User: The target is an Impact N-terminal domain-containing protein from a flowering plant, and the binder is a nanobody.

Target sequence: MVTASSSTNNAGAFTTIKERVTFEREIKKSRFIAIAGPISDERSAHSFLSEFRDPRATHNCWAYKVGDQYRSNDDGEPSSTAGKPIHSAIVSSGIDRVMVVVIRYFGGIKLGSGGLVRAYGGVAAECLKNAPTCLVKSKVRDYLLGIFVAYSTNFICILRKMFCMLWRIFYFFAFYCAIH

Starting design: EVQLVESGGGVVQPGRSLRLSCAASLFRLRLFYAHWVRQAPGKGLEWIGNINGDGTTNYNPSLKSLVTISRDDSTNTLYLQMNSLRAEDTAIYYCARSGFESSDYSDYLSYITSWGKGTLVTVSS

Predicted structure:
């Protein structure tokens, strides 16, 4: 059964991470290393994981978000104790097109399910809090606005492409006529 | 318990080359940004350069032609190659790591989270 995902229509602006950030925290002798970085799609998320996972680590847990699409993985931790908390940290951060990998080296002290949720979520959140971000504007919105203007003039009013005073005045009249 | 241990320092004659090493323990260098920083007697800290996980290097523009930074992932060791050494290169040389790299040159040092103890290089006849 395919898991239903939210709509992927992401026509608006979004905030993304500018470059990779790594943050480390020790919790009850376990070491947690969070690595956050930009991705564009599922393929780049897998490349990111392959680059940063450590086969020597006890767990390489992760989550990513690309618009309404997301995935997470507990990598041998109890169900929903790692991947889901990491994903929640991504959502809470407001950062999109991002992957977070959290590498754990077990230190000999078990944390329990609640402790794991707080550890993975907390280290991911702290990593993202310090991440440099930038706003990406949607070019699709600007293109659609151009189409809408052209379409409006085609029905009621006449519009000339070449700018001279007559073309600009004519275009304005066409638009006013459409409103009425 | 993260450790960075520099080695290869000592007394060297002007005009000679020297290669410093930094062995990292309890973390993989490729997961972080790794840096070399130096401090000459009576001077502040001077950032030399860094290496990213993908091997991309960045250098202090004033030192770019004099040094080369490299990393060996199999031994988890960072290197600094210095050529044509001069008396003004006498300094304590530090290995360091950060989780993030700033595009602002003046901010490099503020993001360092772990330092080695340093190794002394003395360039003297």
């Amino acid at each position: 059964m395919v898991t239903a995902s939210s709509s992927t229509n992401n026509a608006g602006a979004f905030t993304t991470i500018k470059e990779r950030v790594t943050f480390e925290r020790e919790i009850k002798k376990s070491r947690f290393i969070a690595i956050a970085g930009p991705i564009s799609d599922e393929r780049s998320a897998h490349s990111f994981l392959s680059e940063f996972r450590d086969p020597r680590a006890t767990h390489n847990c992760w989550a990513y978000k690309v618009g309404d699409q997301y995935r997470s993985n507990d990598d041998g931790e109890p169900s929903s104790t790692a991947g889901k908390p990491i994903h929640s940290a991504i959502v809470s951060s407001g950062i999109d097109r991002v992957m977070v990998v959290v590498i754990r080296y077990f230190g000999g002290i078990k944390l329990g399910s609640g402790g794991l949720v707080r550890a993975y979520g907390g280290v991911a959140a702290e990593c993202l809090k310090n991440a440099p971000t930038c706003l990406v504007k949607s070019k699709v919105r600007d293109y659609l606005l151009g189409i809408f203007v052209a379409y409006s003039t085609n029905f009621i009013c006449i519009l000339r492409k070449m700018f001279c005073m007559l073309w600009r005045i004519f275009y304005f009249f066409a638009f006013y006529c459409a409103i009425h | 318990e993260v450790q960075l241990v520099e080695s290869g320092g000592g007394v060297v004659q002007p005009g000679r080359s020297l290669r410093l090493s930094c062995a990292a323990s309890l973390f993989r260098l490729r997961l972080f940004y790794a840096h070399w920083v130096r401090q000459a007697p009576g001077k502040g800290l001077e950032w030399i350069g860094n290496i990213n996980g993908d091997g991309t290097t960045n250098y202090n523009p004033s030192l770019k032609s004099l040094v080369t930074i490299s990393r060996d992932d199999s031994t988890n060791t960072l290197y600094l190659q210095m050529n044509s050494l001069r008396a003004e290169d006498t300094a304590i040389y530090y290995c360091a790591r950060s989780g993030f790299e700033s595009s602002d040159y003046s901010d490099y040092l503020s993001y360092i989270t772990s330092w080695g103890k340093g190794t002394l290089v003395t360039v003297s006849s």

How does this design sit on the target?

Advisor: Its CDR1 and CDR3 loops lie against the target's strands. Binder Leu31 rests on target Ile35, Phe52 and Ile103, while its backbone hydrogen-bonds to Arg20 and Thr22. Binder Phe32 covers target Thr22, Glu24 and Ile33, and binder Tyr33 and Asn52 engage target Arg20. In CDR3, Arg97 forms a salt bridge with target Glu24, Gly99 pairs with the backbone of target Thr22, and Phe100 lies on target Val21 and Pro132.

Numbering runs sequentially along each chain, without an antibody scheme. All structures and binding effects here are computed, not measured in a laboratory.

User: With that design as the template, what does R30N/L31Q do?

Advisor: Predicted affinity decreases. In the template, Arg30 bonds to the backbone of target Glu51 and Leu31 occupies a hydrophobic patch. Polar glutamine plausibly suits that patch poorly, but the mutant has no reliable pose, and the two effects cannot be separated.

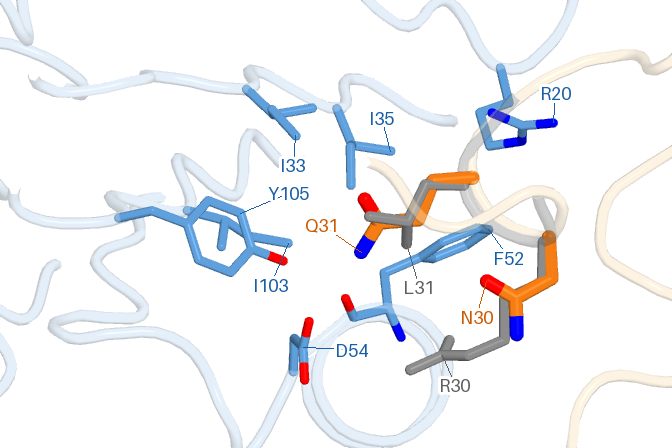
R30N/L31Q is overlaid on the template's pose, with old side chains gray, new ones orange, and target residues including Ile35, Phe52 and Ile103 blue. The close-ups each come from a single predicted structure, whose polar contacts are dashed; some don't hold up in repeat predictions, and the text doesn't count them.

User: What about F100R?

Advisor: This mutant is expected to be a much stronger binder, and it becomes the template. Arginine keeps phenylalanine's contacts with target Val21 and Pro132 and adds a hydrogen bond to the backbone of Asn130. Its long aliphatic stem probably stands in for the ring while its tip supplies a donor. Elsewhere, the backbone of binder Phe32 gains a bond to target Arg20, and binder Arg97 no longer sits near the like charge of target Arg31.

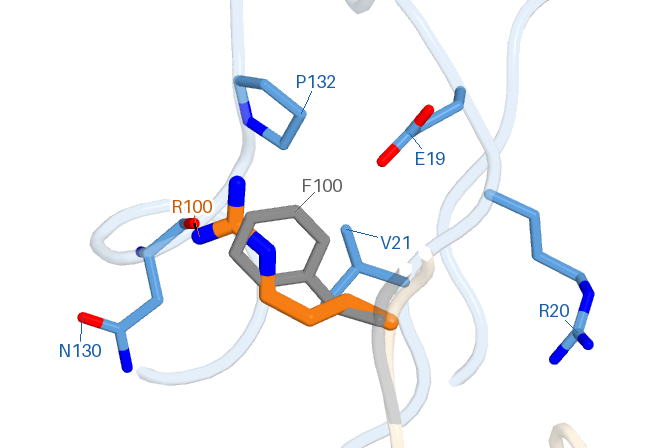
F100R is shown beside target Val21, Asn130 and Pro132.

User: And R30K/E101S?

Advisor: Predicted affinity is essentially unchanged, so the template stays. Its Arg30 bonds to the backbones of target Glu51 and Arg53, whereas lysine keeps only the first bond and leans on Glu51. Serine gives up most of binder Glu101's contact with target Glu19. Binder Arg28 gains contact with target Asp54 as binder Phe32 leaves target Ile33, so small gains and losses may cancel.

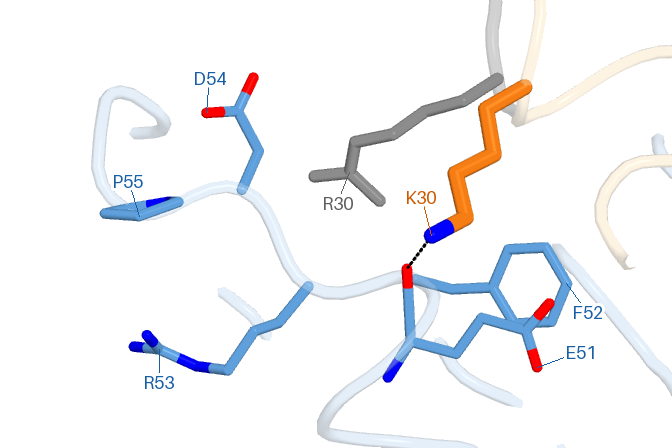
R30K appears with target Glu51, Phe52 and Arg53.

User: How does L31Y/Y33R fare?

Advisor: Predicted affinity decreases sharply, and the mutant cannot be placed with confidence. Tyrosine would bring a hydroxyl to Leu31's hydrophobic patch. Binder Tyr33 lies against target Arg20 and bonds to its backbone, so arginine there could put two positive charges together. Either mutation might be responsible.

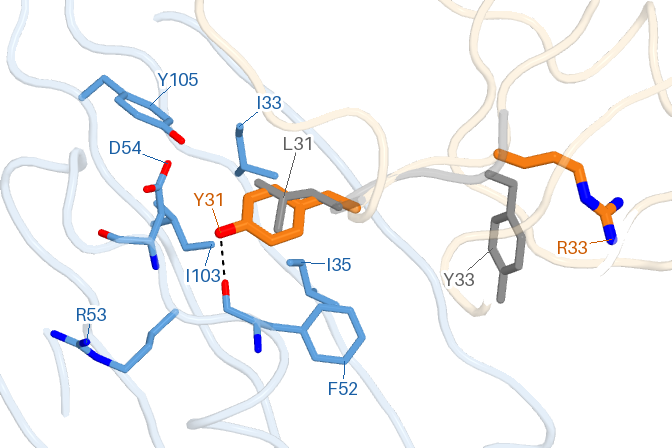
L31Y/Y33R is drawn with target Ile33, Ile35, Phe52 and Ile103.

User: What happens with L26N/F32Y?

Advisor: A much weaker binder is expected. The template's Leu26 bonds through its backbone to target Arg31, and its Phe32 rests on target Thr22 and Ile33. Both replacements add polar groups that may be costly to bury, though without a dependable pose their contacts are unknown.

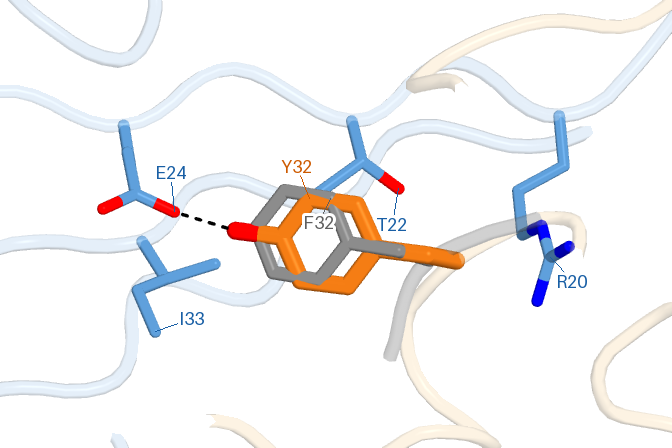
F32Y is shown among target Arg20, Thr22, Glu24 and Ile33.

User: And F32L/E101N?

Advisor: Predicted affinity falls steeply, with no trustworthy pose. Leucine removes the flat ring lying on target Thr22 and Ile33, and asparagine shortens the side chain touching target Glu19. Two setbacks involving binder Phe32 suggest that it matters, but neither isolates it.

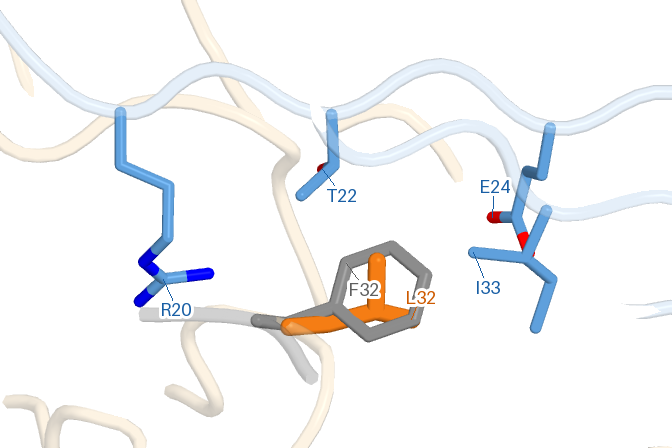
F32L appears near target Thr22, Glu24 and Ile33.

User: What does Y33F/G99H give?

Advisor: It is expected to be a far weaker binder, and its placement is uncertain. Phenylalanine lacks the hydroxyl with which Tyr33 can bond to the backbone of target Arg20. Binder Gly99 pairs backbone to backbone with target Thr22, an approach that may leave no room for histidine.

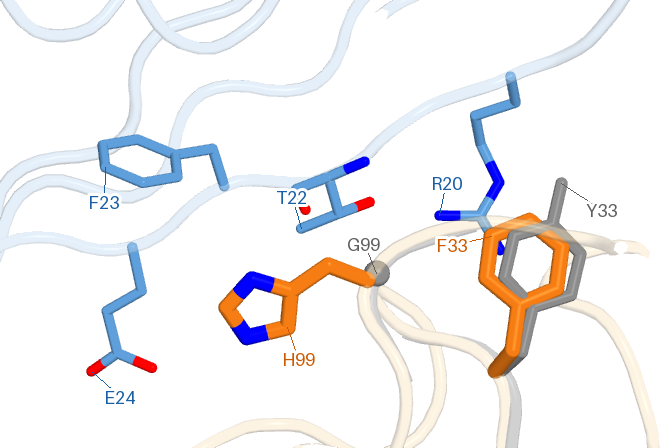
Y33F/G99H is laid onto the template's pose beside target Arg20, Thr22 and Phe23.

User: And Y33N/G99L, at the same positions?

Advisor: Again predicted affinity decreases greatly, and no clear pose emerges. Asparagine can form hydrogen bonds but is probably too short to copy tyrosine's hold on target Arg20. Leucine, like histidine, could crowd the backbone pairing with target Thr22.

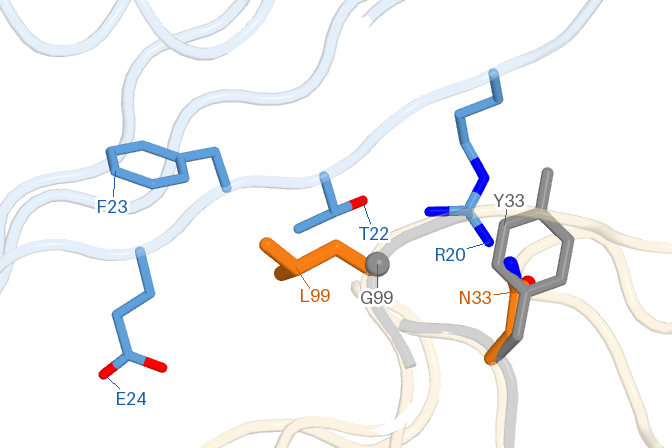
Y33N/G99L is superimposed on the template's pose near target Arg20, Thr22 and Glu24.

User: What about Y33F/R100G?

Advisor: This too is expected to bind much more weakly. It removes the hydroxyl facing target Arg20 and the whole side chain that reaches target Val21, Asn130 and Pro132. Glycine may also loosen CDR3, although the modelled complex is too uncertain to show what remains.

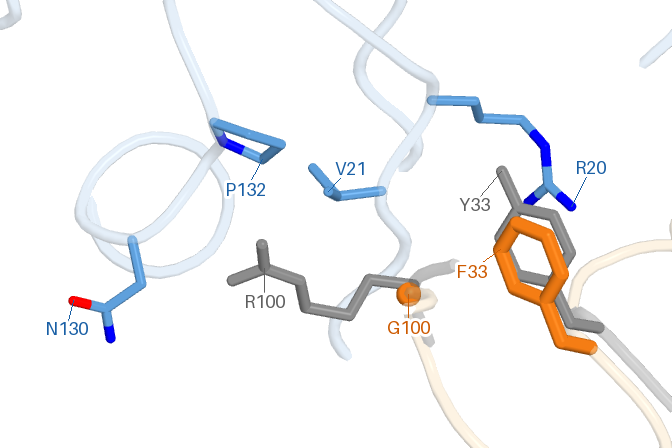
Y33F/R100G is shown with target Arg20, Val21, Asn130 and Pro132.

User: How does R30Y/G53N compare?

Advisor: Predicted affinity increases, and both mutations join F100R in the template. Tyr30 keeps arginine's bond to the backbone of target Arg53, drops the one to Glu51, and settles against target Phe52. In CDR2, Gly53 only grazes target Arg20 and Glu51, whereas asparagine bonds to Glu51 and also meets Phe52. Binder Phe32 loses its backbone bond to target Arg20. Fuller coverage of the target helix carrying Glu51 and Phe52 may explain the gain, which belongs to the pair.

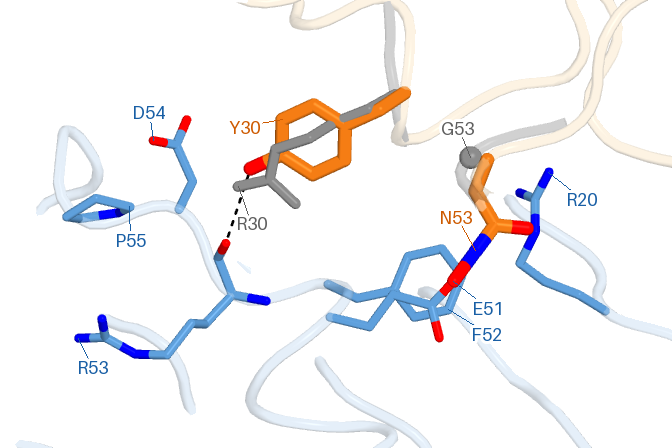
R30Y/G53N appears beside target Glu51, Phe52 and Arg53.

User: What does L31F/E101S do?

Advisor: The mutant is expected to be a stronger binder and becomes the template. Phe31 keeps leucine's backbone bonds and touches the same target residues, Ile33, Ile35, Phe52 and Ile103, perhaps filling the space more completely. Ser101 makes a backbone bond to target Glu19, which glutamate hardly contacts, and removes a possible charge repulsion.

Nearby, binder Tyr30 switches its bond from target Arg53 to Glu51, binder Asn53 loses its bond to that glutamate, and binder Phe32 leaves target Ile33. Neither mutation can take the credit alone.

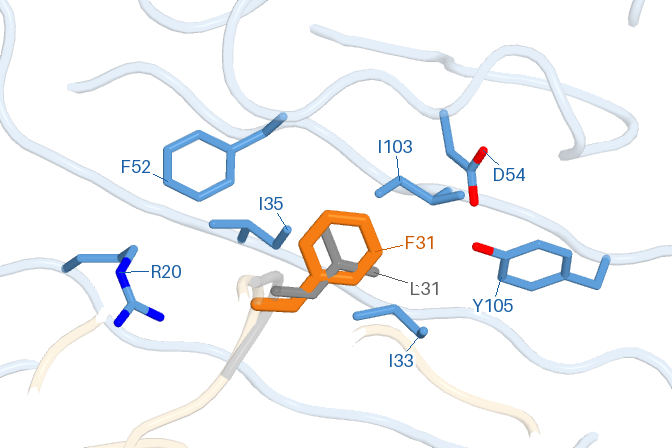
L31F is drawn among target Ile33, Ile35, Phe52 and Ile103.

User: And R100T by itself?

Advisor: Predicted affinity decreases. Threonine touches target Val21 but loses arginine's bond to Asn130 and its contact with Pro132. Binder Ser101 also loses its bond to target Glu19. A short polar side chain apparently lacks the reach needed here.

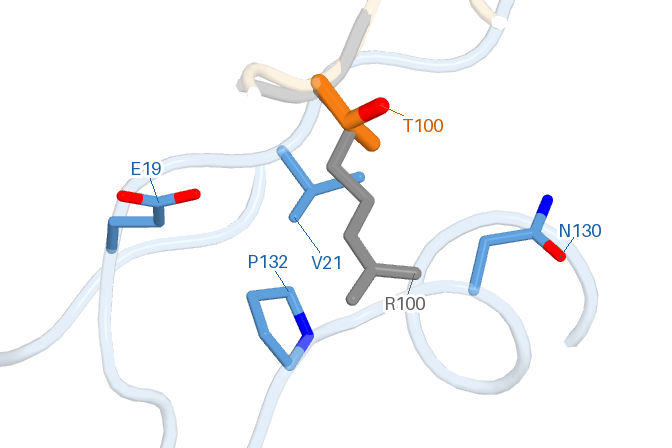
R100T is shown with target Glu19, Val21, Asn130 and Pro132.

User: What about F31I?

Advisor: A weaker binder is predicted. Isoleucine preserves the backbone bonds and contacts with target Ile35 and Ile103, but no longer reaches target Ile33 or Phe52. The bonds around target Glu51 rearrange, and the one to Glu19 disappears. Since both side chains are hydrophobic, size and shape probably make the difference.

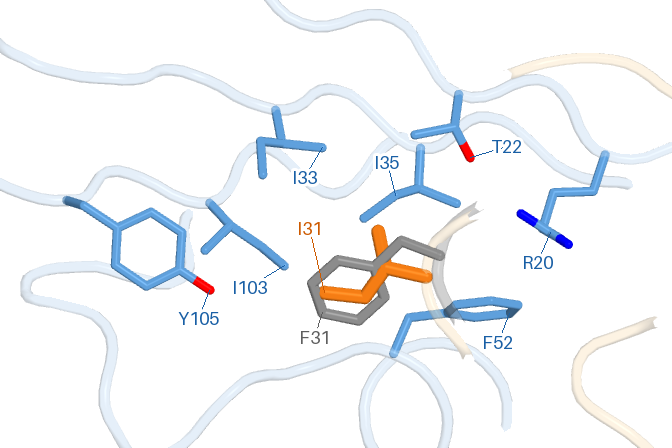
F31I appears with target Ile33, Ile35, Phe52 and Ile103.

User: How does R100F/S101R fare?

Advisor: Predicted affinity drops a long way. Phe100 touches target Val21 and Asn130 without arginine's hydrogen bond, while Arg101 trades serine's backbone bond for a salt bridge with target Glu19. CDR1 changes too: its Phe27 gains contacts with target Arg31, Ile33 and Tyr105, but its Leu26 loses the bond to target Arg31. Target Arg20 loses both its bond to binder Phe31 and its packing with binder Tyr33. The new salt bridge seemingly cannot offset these losses.

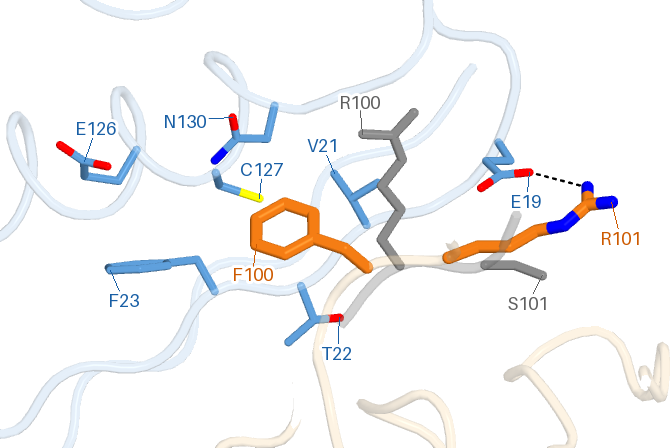
R100F/S101R is shown near target Glu19, Val21 and Asn130.

User: And R28Y?

Advisor: It is expected to be a weaker binder. Arg28 only brushes target Arg53 and Asp54, whereas tyrosine bonds to target Arg56 and lies against it and Tyr105. The contacts do not explain the decrease.

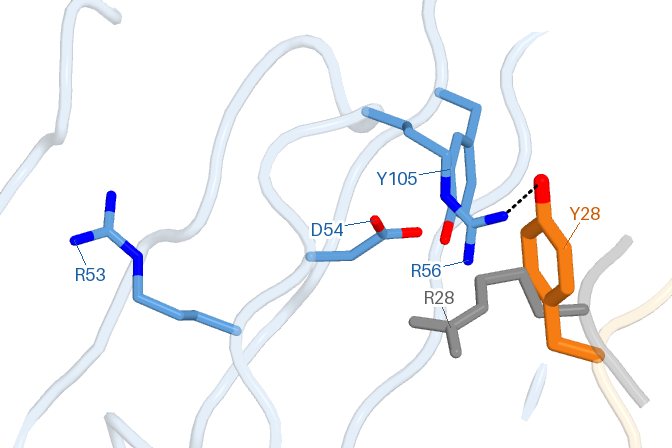
R28Y is drawn beside target Arg53, Asp54, Arg56 and Tyr105.

User: What happens with Y33N/R100S?

Advisor: Predicted affinity decreases heavily, leaving no credible pose. The template's Tyr33 holds target Arg20, and its Arg100 reaches target Asn130 and Pro132. Both replacements are polar but much shorter, so two anchors are probably lost together.

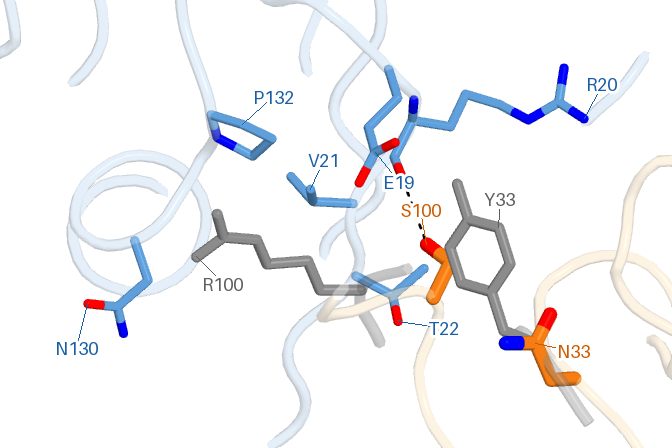
Y33N/R100S appears with target Arg20, Val21, Asn130 and Pro132.

User: What about F31Y/F32N?

Advisor: This mutant is expected to bind far more weakly. Tyr31 retains phenylalanine's contacts and adds a bond to the backbone of target Phe52, but Asn32 only skims the surface where Phe32 rests on target Thr22. Target Arg20 also exchanges its bond with binder Asn52 for one with binder Asn53. The cost could come from losing the ring at binder position 32, burying a hydroxyl at 31, or both.

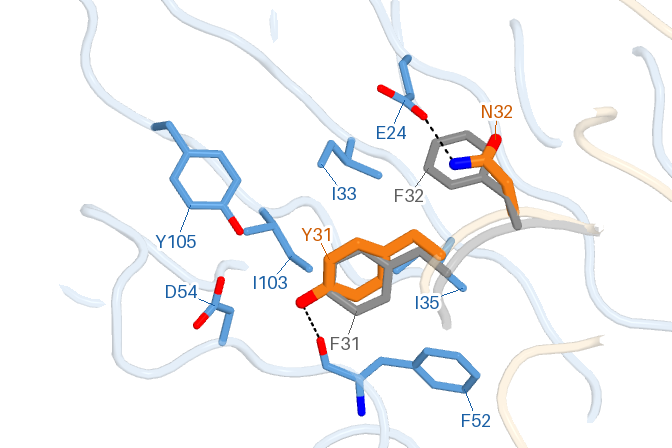
F31Y/F32N is shown among target Glu24, Ile33, Ile35 and Phe52.

User: And F31I/R100T together?

Advisor: Predicted affinity decreases greatly, more than with either mutation alone. The pose shifts, and Ile31 keeps its backbone bonds but touches only Ile35 in the target's hydrophobic patch. Thr100 meets target Val21 instead of Asn130 and Pro132. Bonds to target Glu51 and Glu19 vanish, and binder Arg97 approaches the like charge of target Arg31. Trimming both side chains may let the nanobody slip.

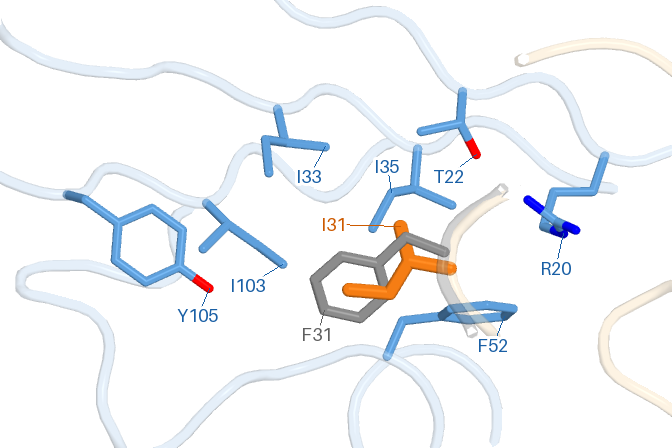
F31I is drawn with target Ile33, Ile35, Phe52 and Ile103.

User: Which design comes out best overall?

Advisor: The template carrying R30Y/L31F/G53N/F100R/E101S does. It is expected to be a much stronger binder than the starting design, and its interface is modelled with confidence.

Final design: EVQLVESGGGVVQPGRSLRLSCAASLFRLYFFYAHWVRQAPGKGLEWIGNINNDGTTNYNPSLKSLVTISRDDSTNTLYLQMNSLRAEDTAIYYCARSGRSSSDYSDYLSYITSWGKGTLVTVSS

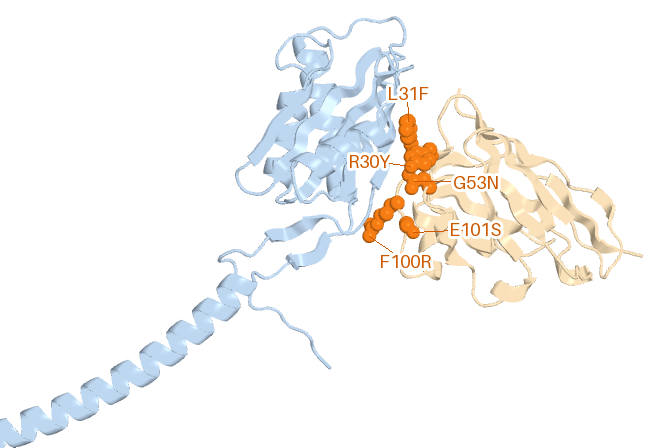
The whole final complex is shown with the target pale blue, the binder pale orange, and side chains that differ from the start as orange spheres.

User: So what does this target want from a binder?

Advisor: The predictions favor two side-chain anchors, each supported by single mutations. Binder position 31 does best with a broad hydrophobic side chain, phenylalanine, spanning target Ile33, Ile35, Phe52 and Ile103. Binder position 100 favors arginine, long enough to rest on target Pro132 and donate a hydrogen bond to the backbone of Asn130. Between them, the backbones of binder Phe31, Gly99 and Ser101 bond to target Glu19, Arg20 and Thr22.

Paired mutations suggest, less firmly, keeping the binder's aromatic Phe32, hydroxyl-bearing Tyr33 and compact Gly99, with Tyr30 and Asn53 facing the target helix. Binder Asn52 and Arg97 supply polar partners for target Arg20 and Glu24, though no mutant tests them.

The predictions disfavor shortening either anchor and putting tyrosine at binder position 28, despite its added contacts. They also caution against polar groups at binder positions 31 and 32, replacing Tyr33, and adding bulk at 99.